The starting design is a 66-residue minibinder that lays two helices against a CoA-binding domain-containing protein from Malassezia, on a site made largely of loops. All structures and outcomes here are computed, and none has been checked by experiment.

Target sequence: MVSPAEQHAMHQFFRARQYAVVGASADRNKFGNKVLRWYIDRHLNVTPVHPSQSSIEGHMATKTLGDVMDQAPNPYEALTGVSIITPPSVSLKLLQDAISDKRISGFWLQPGAADALVVKWISEQPTDLQKKMIYSGPCILVEGDNLARMTGRL

Starting binder: NHKVLTDAERIEYLQILYEIMEQSKSPEIIALAAEIQAHLMFMDDDSQEDYKKFYELYAELQRMLS

Predicted structure:
Amino acid sequence: MVSPAEQHAMHQFFRARQYAVVGASADRNKFGNKVLRWYIDRHLNVTPVHPSQSSIEGHMATKTLGDVMDQAPNPYEALTGVSIITPPSVSLKLLQDAISDKRISGFWLQPGAADALVVKWISEQPTDLQKKMIYSGPCILVEGDNLARMTGRL
Amino acid sequence: NHKVLTDAERIEYLQILYEIMEQSKSPEIIALAAEIQAHLMFMDDDSQEDYKKFYELYAELQRMLS
Repeated sequence: MVSPAEQHAMHQFFRARQYAVVGASADRNKFGNKVLRWYIDRHLNVTPVHPSQSSIEGHMATKTLGDVMDQAPNPYEALTGVSIITPPSVSLKLLQDAISDKRISGFWLQPGAADALVVKWISEQPTDLQKKMIYSGPCILVEGDNLARMTGRL
Repeated sequence: NHKVLTDAERIEYLQILYEIMEQSKSPEIIALAAEIQAHLMFMDDDSQEDYKKFYELYAELQRMLS
């Protein structure tokens, strides 16, 4: 099920020095909020991305994913890991727009963020780009602590 | 009237579903498990209709596994 490329992506995700949550939510009952709080509770440098809210859980939000890296002091050396909690069509457009951005070292699509079309599109990308993608069902709330510990980030 | 799940219970189901998807060779089982994960991620966590759908899908998955 998990390909070697995706396994690589899982083992490398927490080498990033900052994080973005696309699909962040102010509603504590939504997983977009729970994932954001997962980063916050672990003192990881995280920015919520939301089209209309300026702040979520006490963190200043940006309107776009690109703004997260544009506002960072050293984005080509201190790379960004992106958590994605959006419907699949939104996820696909985000990936198509962002996959060539060398400031991003990993994409973590939460369960439900990737459908068959997203998976097919990822499978058509070069192996080096597939090695940045987590999408087959891993949930950061389940796998994140172990993977972050393995890299020394926790 | 269906049991409302805590955050910990929903996370546990997400893990169970991921393990099923990892171990299965059946495209149908994998697709249903992924559908259930998506439902859990985006459902209204106090909606009886959404819990009814979860329990129906999970029961169908269990039938396919037995």

Along the binder's first helix, Asp7 forms a salt bridge with target Lys34, while Arg10 and Leu14 lie against target Phe31. Ile11, Gln15, Tyr18 and Glu22 meet the target's Leu141, Val142, Gly137–Pro138 and Met1, respectively. The second helix sets Gln37, Ala38, Met41 and Phe42 against the target's Gln110–Gly112 loop, and Asp45, just beyond the helix, rests on target Asn29. Each variant is made from and compared with the best design so far, called the parent.

Leu14Ser with Phe42Arg scores far below the parent. No reliable pose emerges, so only the old contacts offer clues: Leu14 covers target Phe31, and Phe42 covers target Ile85, Thr86 and Gly112. A small hydroxyl and a charged group probably replace that hydrophobic packing poorly, though their effects cannot be separated.

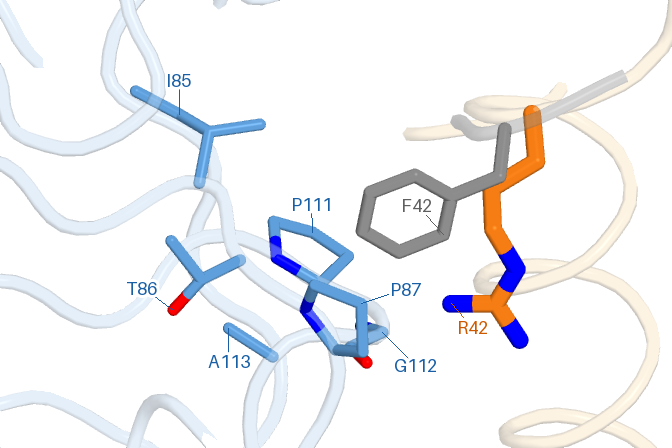
Phe42Arg laid onto the parent's pose near target Ile85, Thr86 and Gly112, with the old side chain gray, the new one orange and target residues blue. Throughout, dashed lines are the polar contacts of just the one model drawn; the text follows the consensus of the predictions, so the two can differ.

Ile11Val with Met41Gln also ranks far worse, again without a dependable pose. Valine shortens the side chain that reaches target Leu141. Glutamine puts a polar amide where methionine fits among target Phe31, Ile85, Gln110 and Pro111. Either could weaken the nonpolar center of the interface.

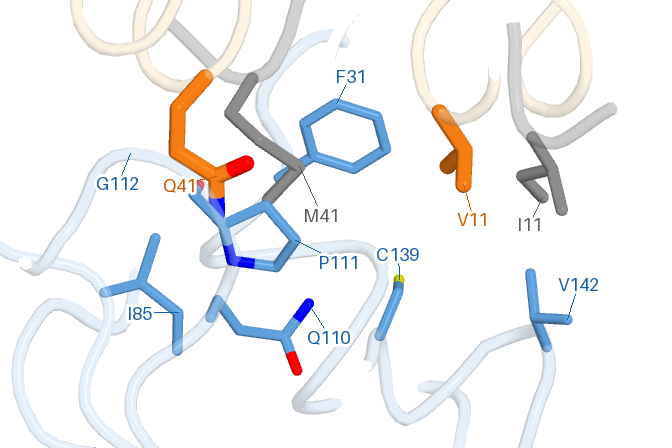
Met41Gln and Ile11Val, with target Phe31, Ile85, Pro111 and Val142.

Val4Lys with Asp45Val is expected to enhance affinity greatly. Loop position 4 has no lasting target contact with either side chain. Val45 rests on target Asn29 as the aspartate does, and Glu22 gains a backbone hydrogen bond to target Met1. Removing a carboxylate that is costly to take out of water may explain the gain. Both substitutions are carried forward.

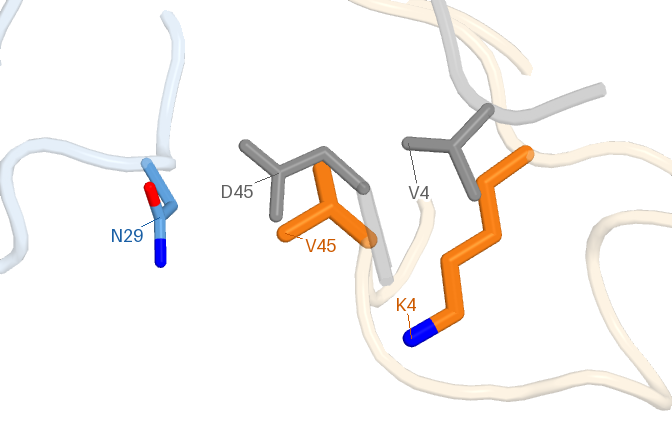
Asp45Val and Val4Lys, with target Asn29.

Ile11Asp with Tyr18Asp is far inferior to this new parent by the score, and its placement is uncertain. In the parent, Ile11 touches target Phe31 and Leu141, and Tyr18 lies along target Ser136, Gly137 and Pro138. Short, charged aspartates presumably cover neither patch well.

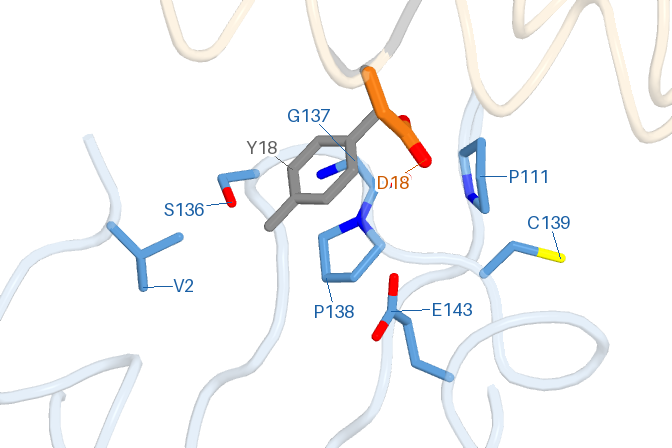
Tyr18Asp laid onto the parent's pose, beside target Ser136, Gly137 and Pro138.

Tyr18Ile alone ranks worse. Of the tyrosine's partners, isoleucine keeps only target Gly137. Met41 picks up target Ile85, but Gln37 leaves target Pro111 and Glu22 loses its backbone bond. Hydrophobicity alone seems insufficient here, perhaps because a flat ring spans this loop better than a branched chain.

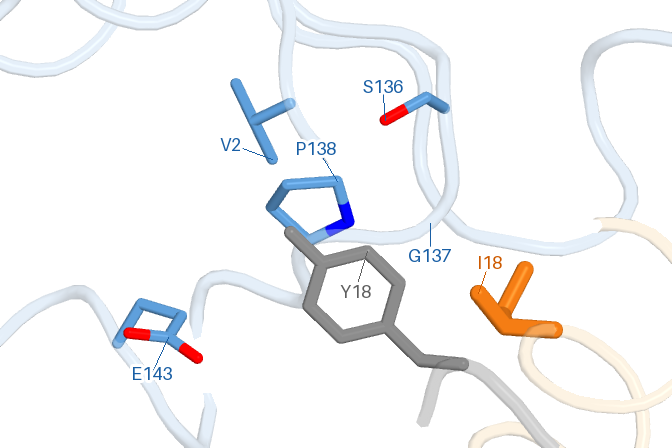
Tyr18Ile beside target Ser136, Gly137 and Pro138.

Leu14Ile with Asp44Met scores below the parent. Ile14 touches target Phe31 and now Pro111, while Met44, at a previously unengaged loop position, only grazes target Lys30. Met41 trades target Gln110 for Ile85. These contacts do not clearly explain the loss, although isoleucine generally suits a helix less well than leucine.

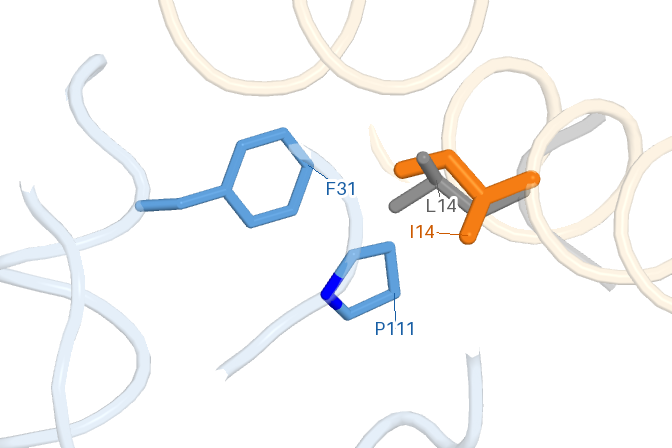
Leu14Ile with target Phe31 and Pro111.

Asp7Val with Val45Leu is expected to reduce affinity sharply, and yields no trustworthy pose. Valine cannot keep the salt bridge to target Lys34, and leucine adds bulk where Val45 meets target Asn29. Lost charge pairing, crowding or both could be responsible.

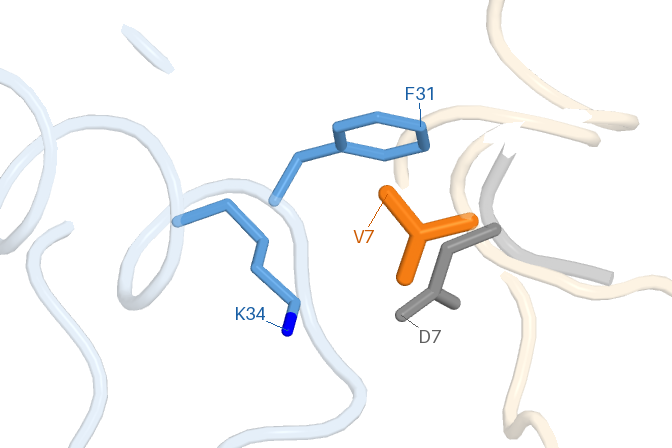
Asp7Val near target Phe31 and Lys34.

Arg10Leu ranks worse than the parent. Leucine stays on target Phe31 and removes a positive charge near target Lys34, but gives up arginine's hydrogen bond to the backbone of target Asn29. Gln37 and Phe42 gain contacts as Asp7, Ile11 and Glu22 lose some. Any relief from repulsion apparently fails to offset the losses.

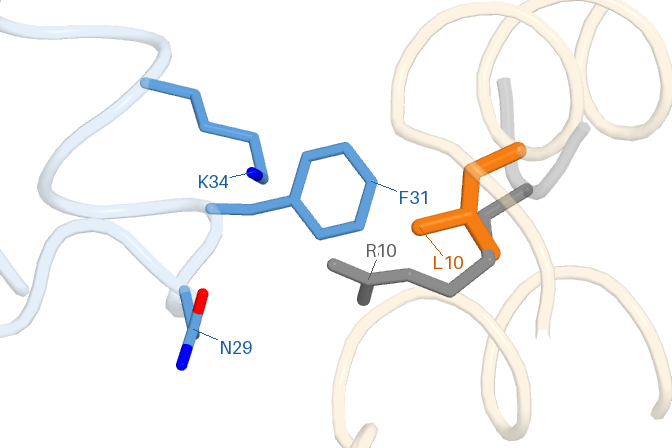
Arg10Leu with target Asn29, Phe31 and Lys34.

Ala38Val with Leu40Arg scores far below the parent, with no convincing pose. Ala38 sits against target Gly112, where a branched side chain may not fit. Leu40 only brushes target Phe31, but arginine would bring charge near that ring. Neither explanation is tested separately.

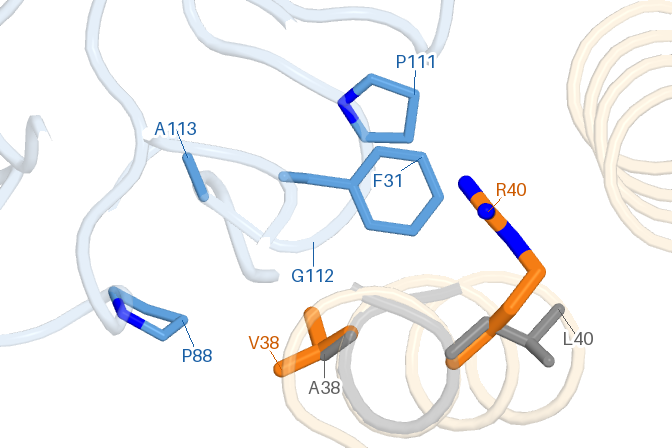
Ala38Val and Leu40Arg laid onto the parent's pose, near target Phe31 and Gly112.

Arg10Lys is inferior by the score. Lysine retains the charge and the contact with target Phe31, but the hydrogen bond to target Asn29 disappears, as does Glu22's backbone bond to target Met1. Those losses together may account for the drop.

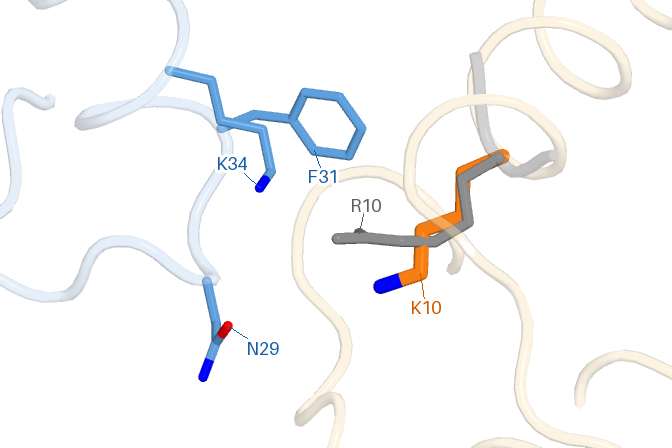
Arg10Lys with target Asn29, Phe31 and Lys34.

Val45Glu ranks far worse. Glutamate still touches target Asn29 and even adds a salt bridge to target Lys34, while Glu22 loses its backbone bond. This single substitution supports the idea that an acid is unwelcome at position 45: a salt bridge need not repay the cost of stripping water from a charge.

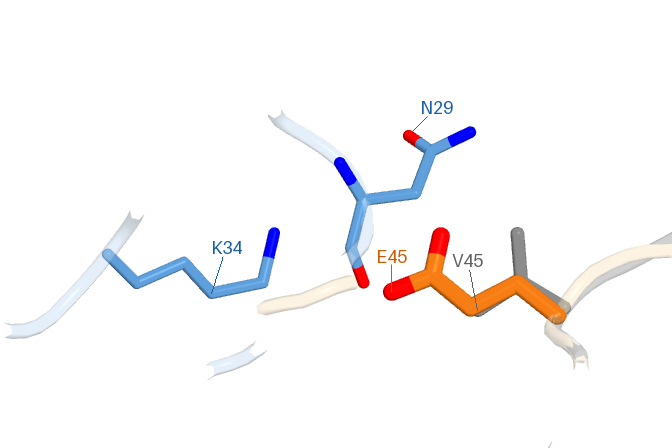
Val45Glu with target Asn29 and Lys34.

Glu22Ile with Gln37Ile is expected to reduce affinity substantially. Ile22 loses hold of target Met1, and Ile37 merely skims target Gly112 instead of resting on Pro111. Met41 also loses target Gln110. Both helices seem to engage less fully with these stiff, branched side chains.

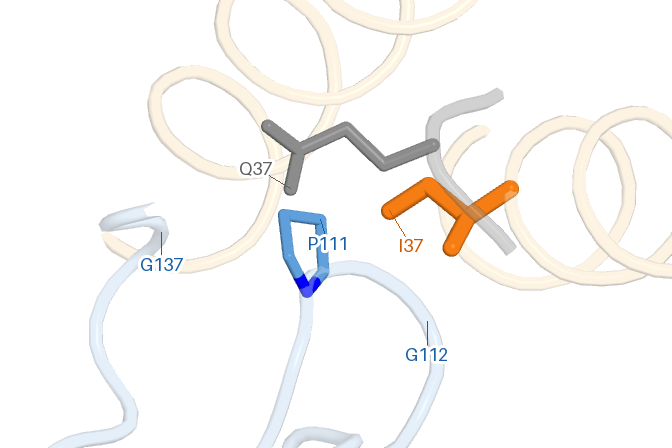
Gln37Ile near target Pro111, Gly112 and Gly137.

Glu22Tyr with Met41Asn scores below the parent. Tyr22 lies against target Met1 and hydrogen-bonds to its backbone. Asn41 keeps target Phe31 but exchanges packing against target Gln110 and Pro111 for a hydrogen bond to the latter's backbone. The backbone of binder Met43 also bonds to target Lys30. The added polar contacts may not make up for methionine's nonpolar bulk.

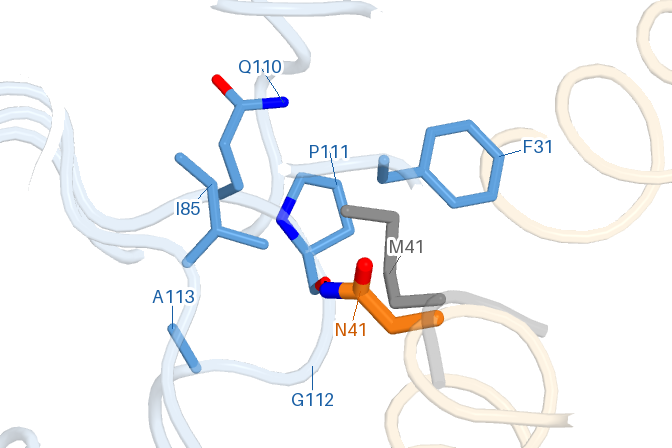
Met41Asn among target Phe31, Gln110 and Pro111.

Glu22Gln with Leu40Ile ranks better and becomes the parent. Gln22 keeps the backbone bond to target Met1 and adds hydrogen bonds to the backbones of target Met1 and Val2. Ile40, like leucine, hardly reaches target Phe31, while Gln37 gains a bond to the backbone of target Gly137. The new amide is a plausible contributor, since it can donate hydrogen bonds to backbone carbonyls and a carboxylate cannot, but neither substitution is isolated.

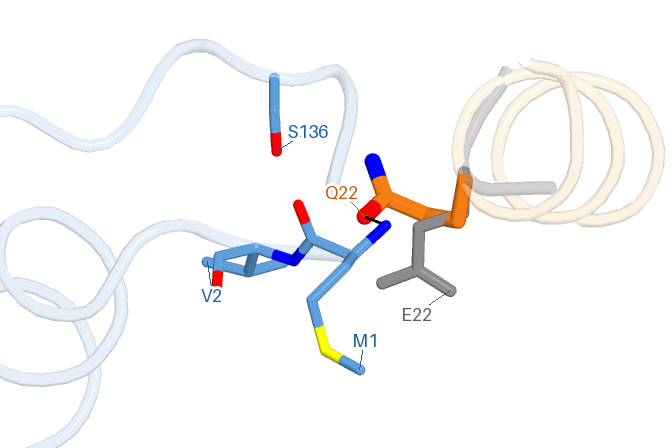
Glu22Gln with target Met1, Val2 and Ser136.

His2Tyr scores about level with the parent and is not kept. Neither side chain makes a persistent target contact from this terminal loop, which fits the unchanged ranking.

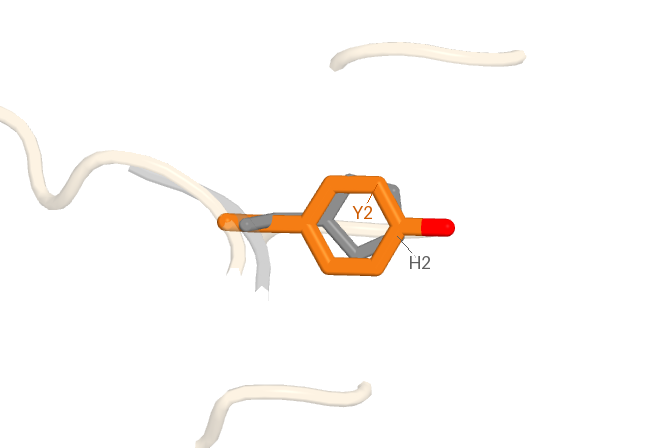
His2Tyr, with no target residue close enough to be drawn.

Gln15Arg is superior by the score and is carried forward. Arginine lies against target Val142 just as glutamine does. Ile40 settles onto target Phe31, while Ala38 loses target Gly112 and Phe42 loses target Pro87. Attraction to nearby target Glu143 might help, but no salt bridge appears, so the cause remains uncertain.

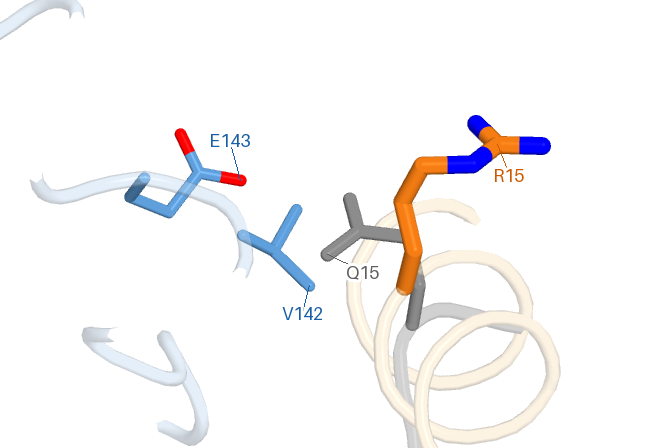
Gln15Arg beside target Val142 and Glu143.

Arg10Lys, repeated on this parent, ranks about the same, and arginine stays. Lysine again keeps target Phe31 and loses the bond to target Asn29, while Asp7 and Ile11 shed some packing. That hydrogen bond therefore looks dispensable here. Unlike before, position 22 loses no bond to target Met1, which may explain the difference.

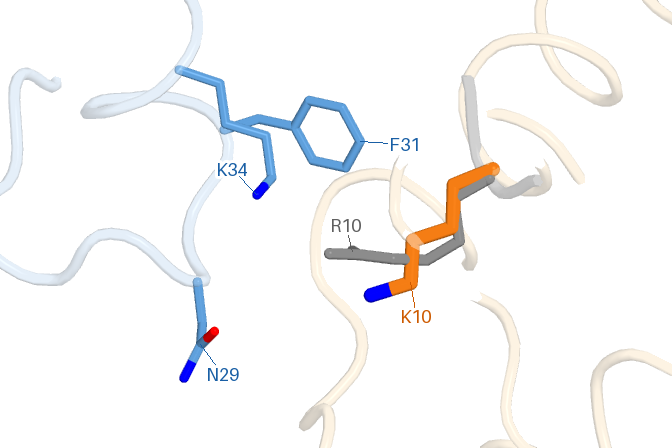
Arg10Lys beside target Asn29, Phe31 and Lys34.

Gln37Leu with Phe42Gly is expected to reduce affinity. Leu37 still touches target Pro111 but cannot keep the hydrogen bond to target Gly137. Gly42 gives up the ring's contacts with target Thr86 and Gly112, and only grazes target Lys30. Tyr18 gains a bond to target Ser136, but Ile11 and Leu14 lose some packing, suggesting a looser fit overall.

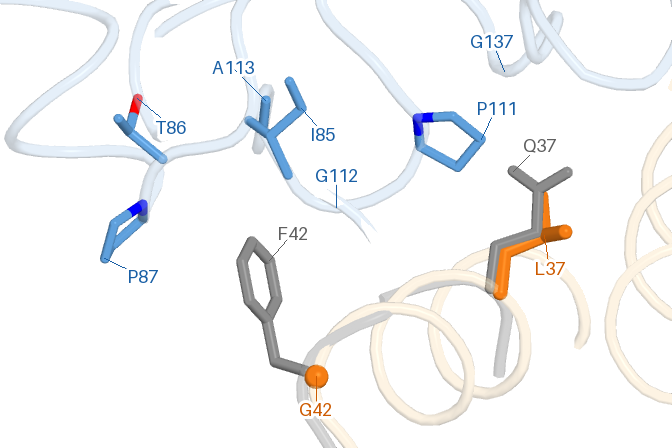
Phe42Gly and Gln37Leu with target Thr86, Pro111, Gly112 and Gly137.

The best design overall carries Val4Lys, Gln15Arg, Glu22Gln, Leu40Ile and Asp45Val. It ranks far better than the start, and its interface is predicted with confidence.

Final binder: NHKKLTDAERIEYLRILYEIMQQSKSPEIIALAAEIQAHIMFMDVDSQEDYKKFYELYAELQRMLS

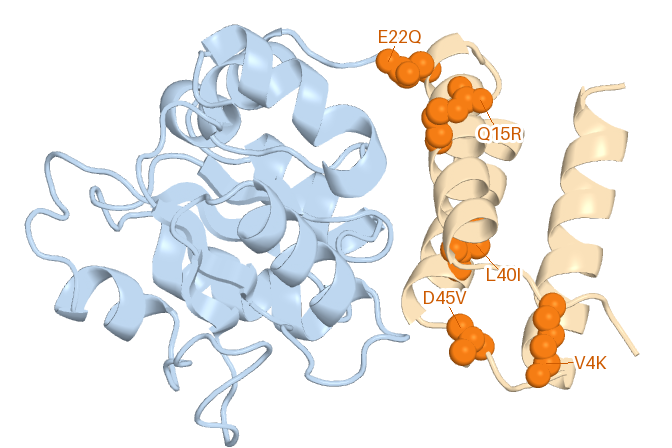
The final complex, with the target pale blue, the binder pale orange and the side chains that differ from the start as orange spheres.

Against this target, the predictions favor a hydrophobic center, with binder Ile11, Leu14, Ile40 and Met41 gathered around target Phe31, and Leu14 and Met41 also reaching target Pro111. They favor aromatic rings on the neighboring loops: Tyr18 along target Ser136–Pro138, and Phe42 on target Thr86 and Gly112. Of these positions, only 18 is tested alone, so the other preferences rest on paired substitutions.

Around that center, the predictions prefer valine at 45 against target Asn29 and arginine at 15 against target Val142. Paired variants also support Asp7 for target Lys34, a small residue at 38, and glutamines at 22 and 37 to bond with the target's backbone, although Gln22's contacts are not a steady feature of the final interface. Arginine is the safer choice at 10, where lysine matches it on only one parent. The things to avoid are an acid at 45, even one that forms a salt bridge, the loss of either aromatic ring, and polar or charged side chains in the hydrophobic center.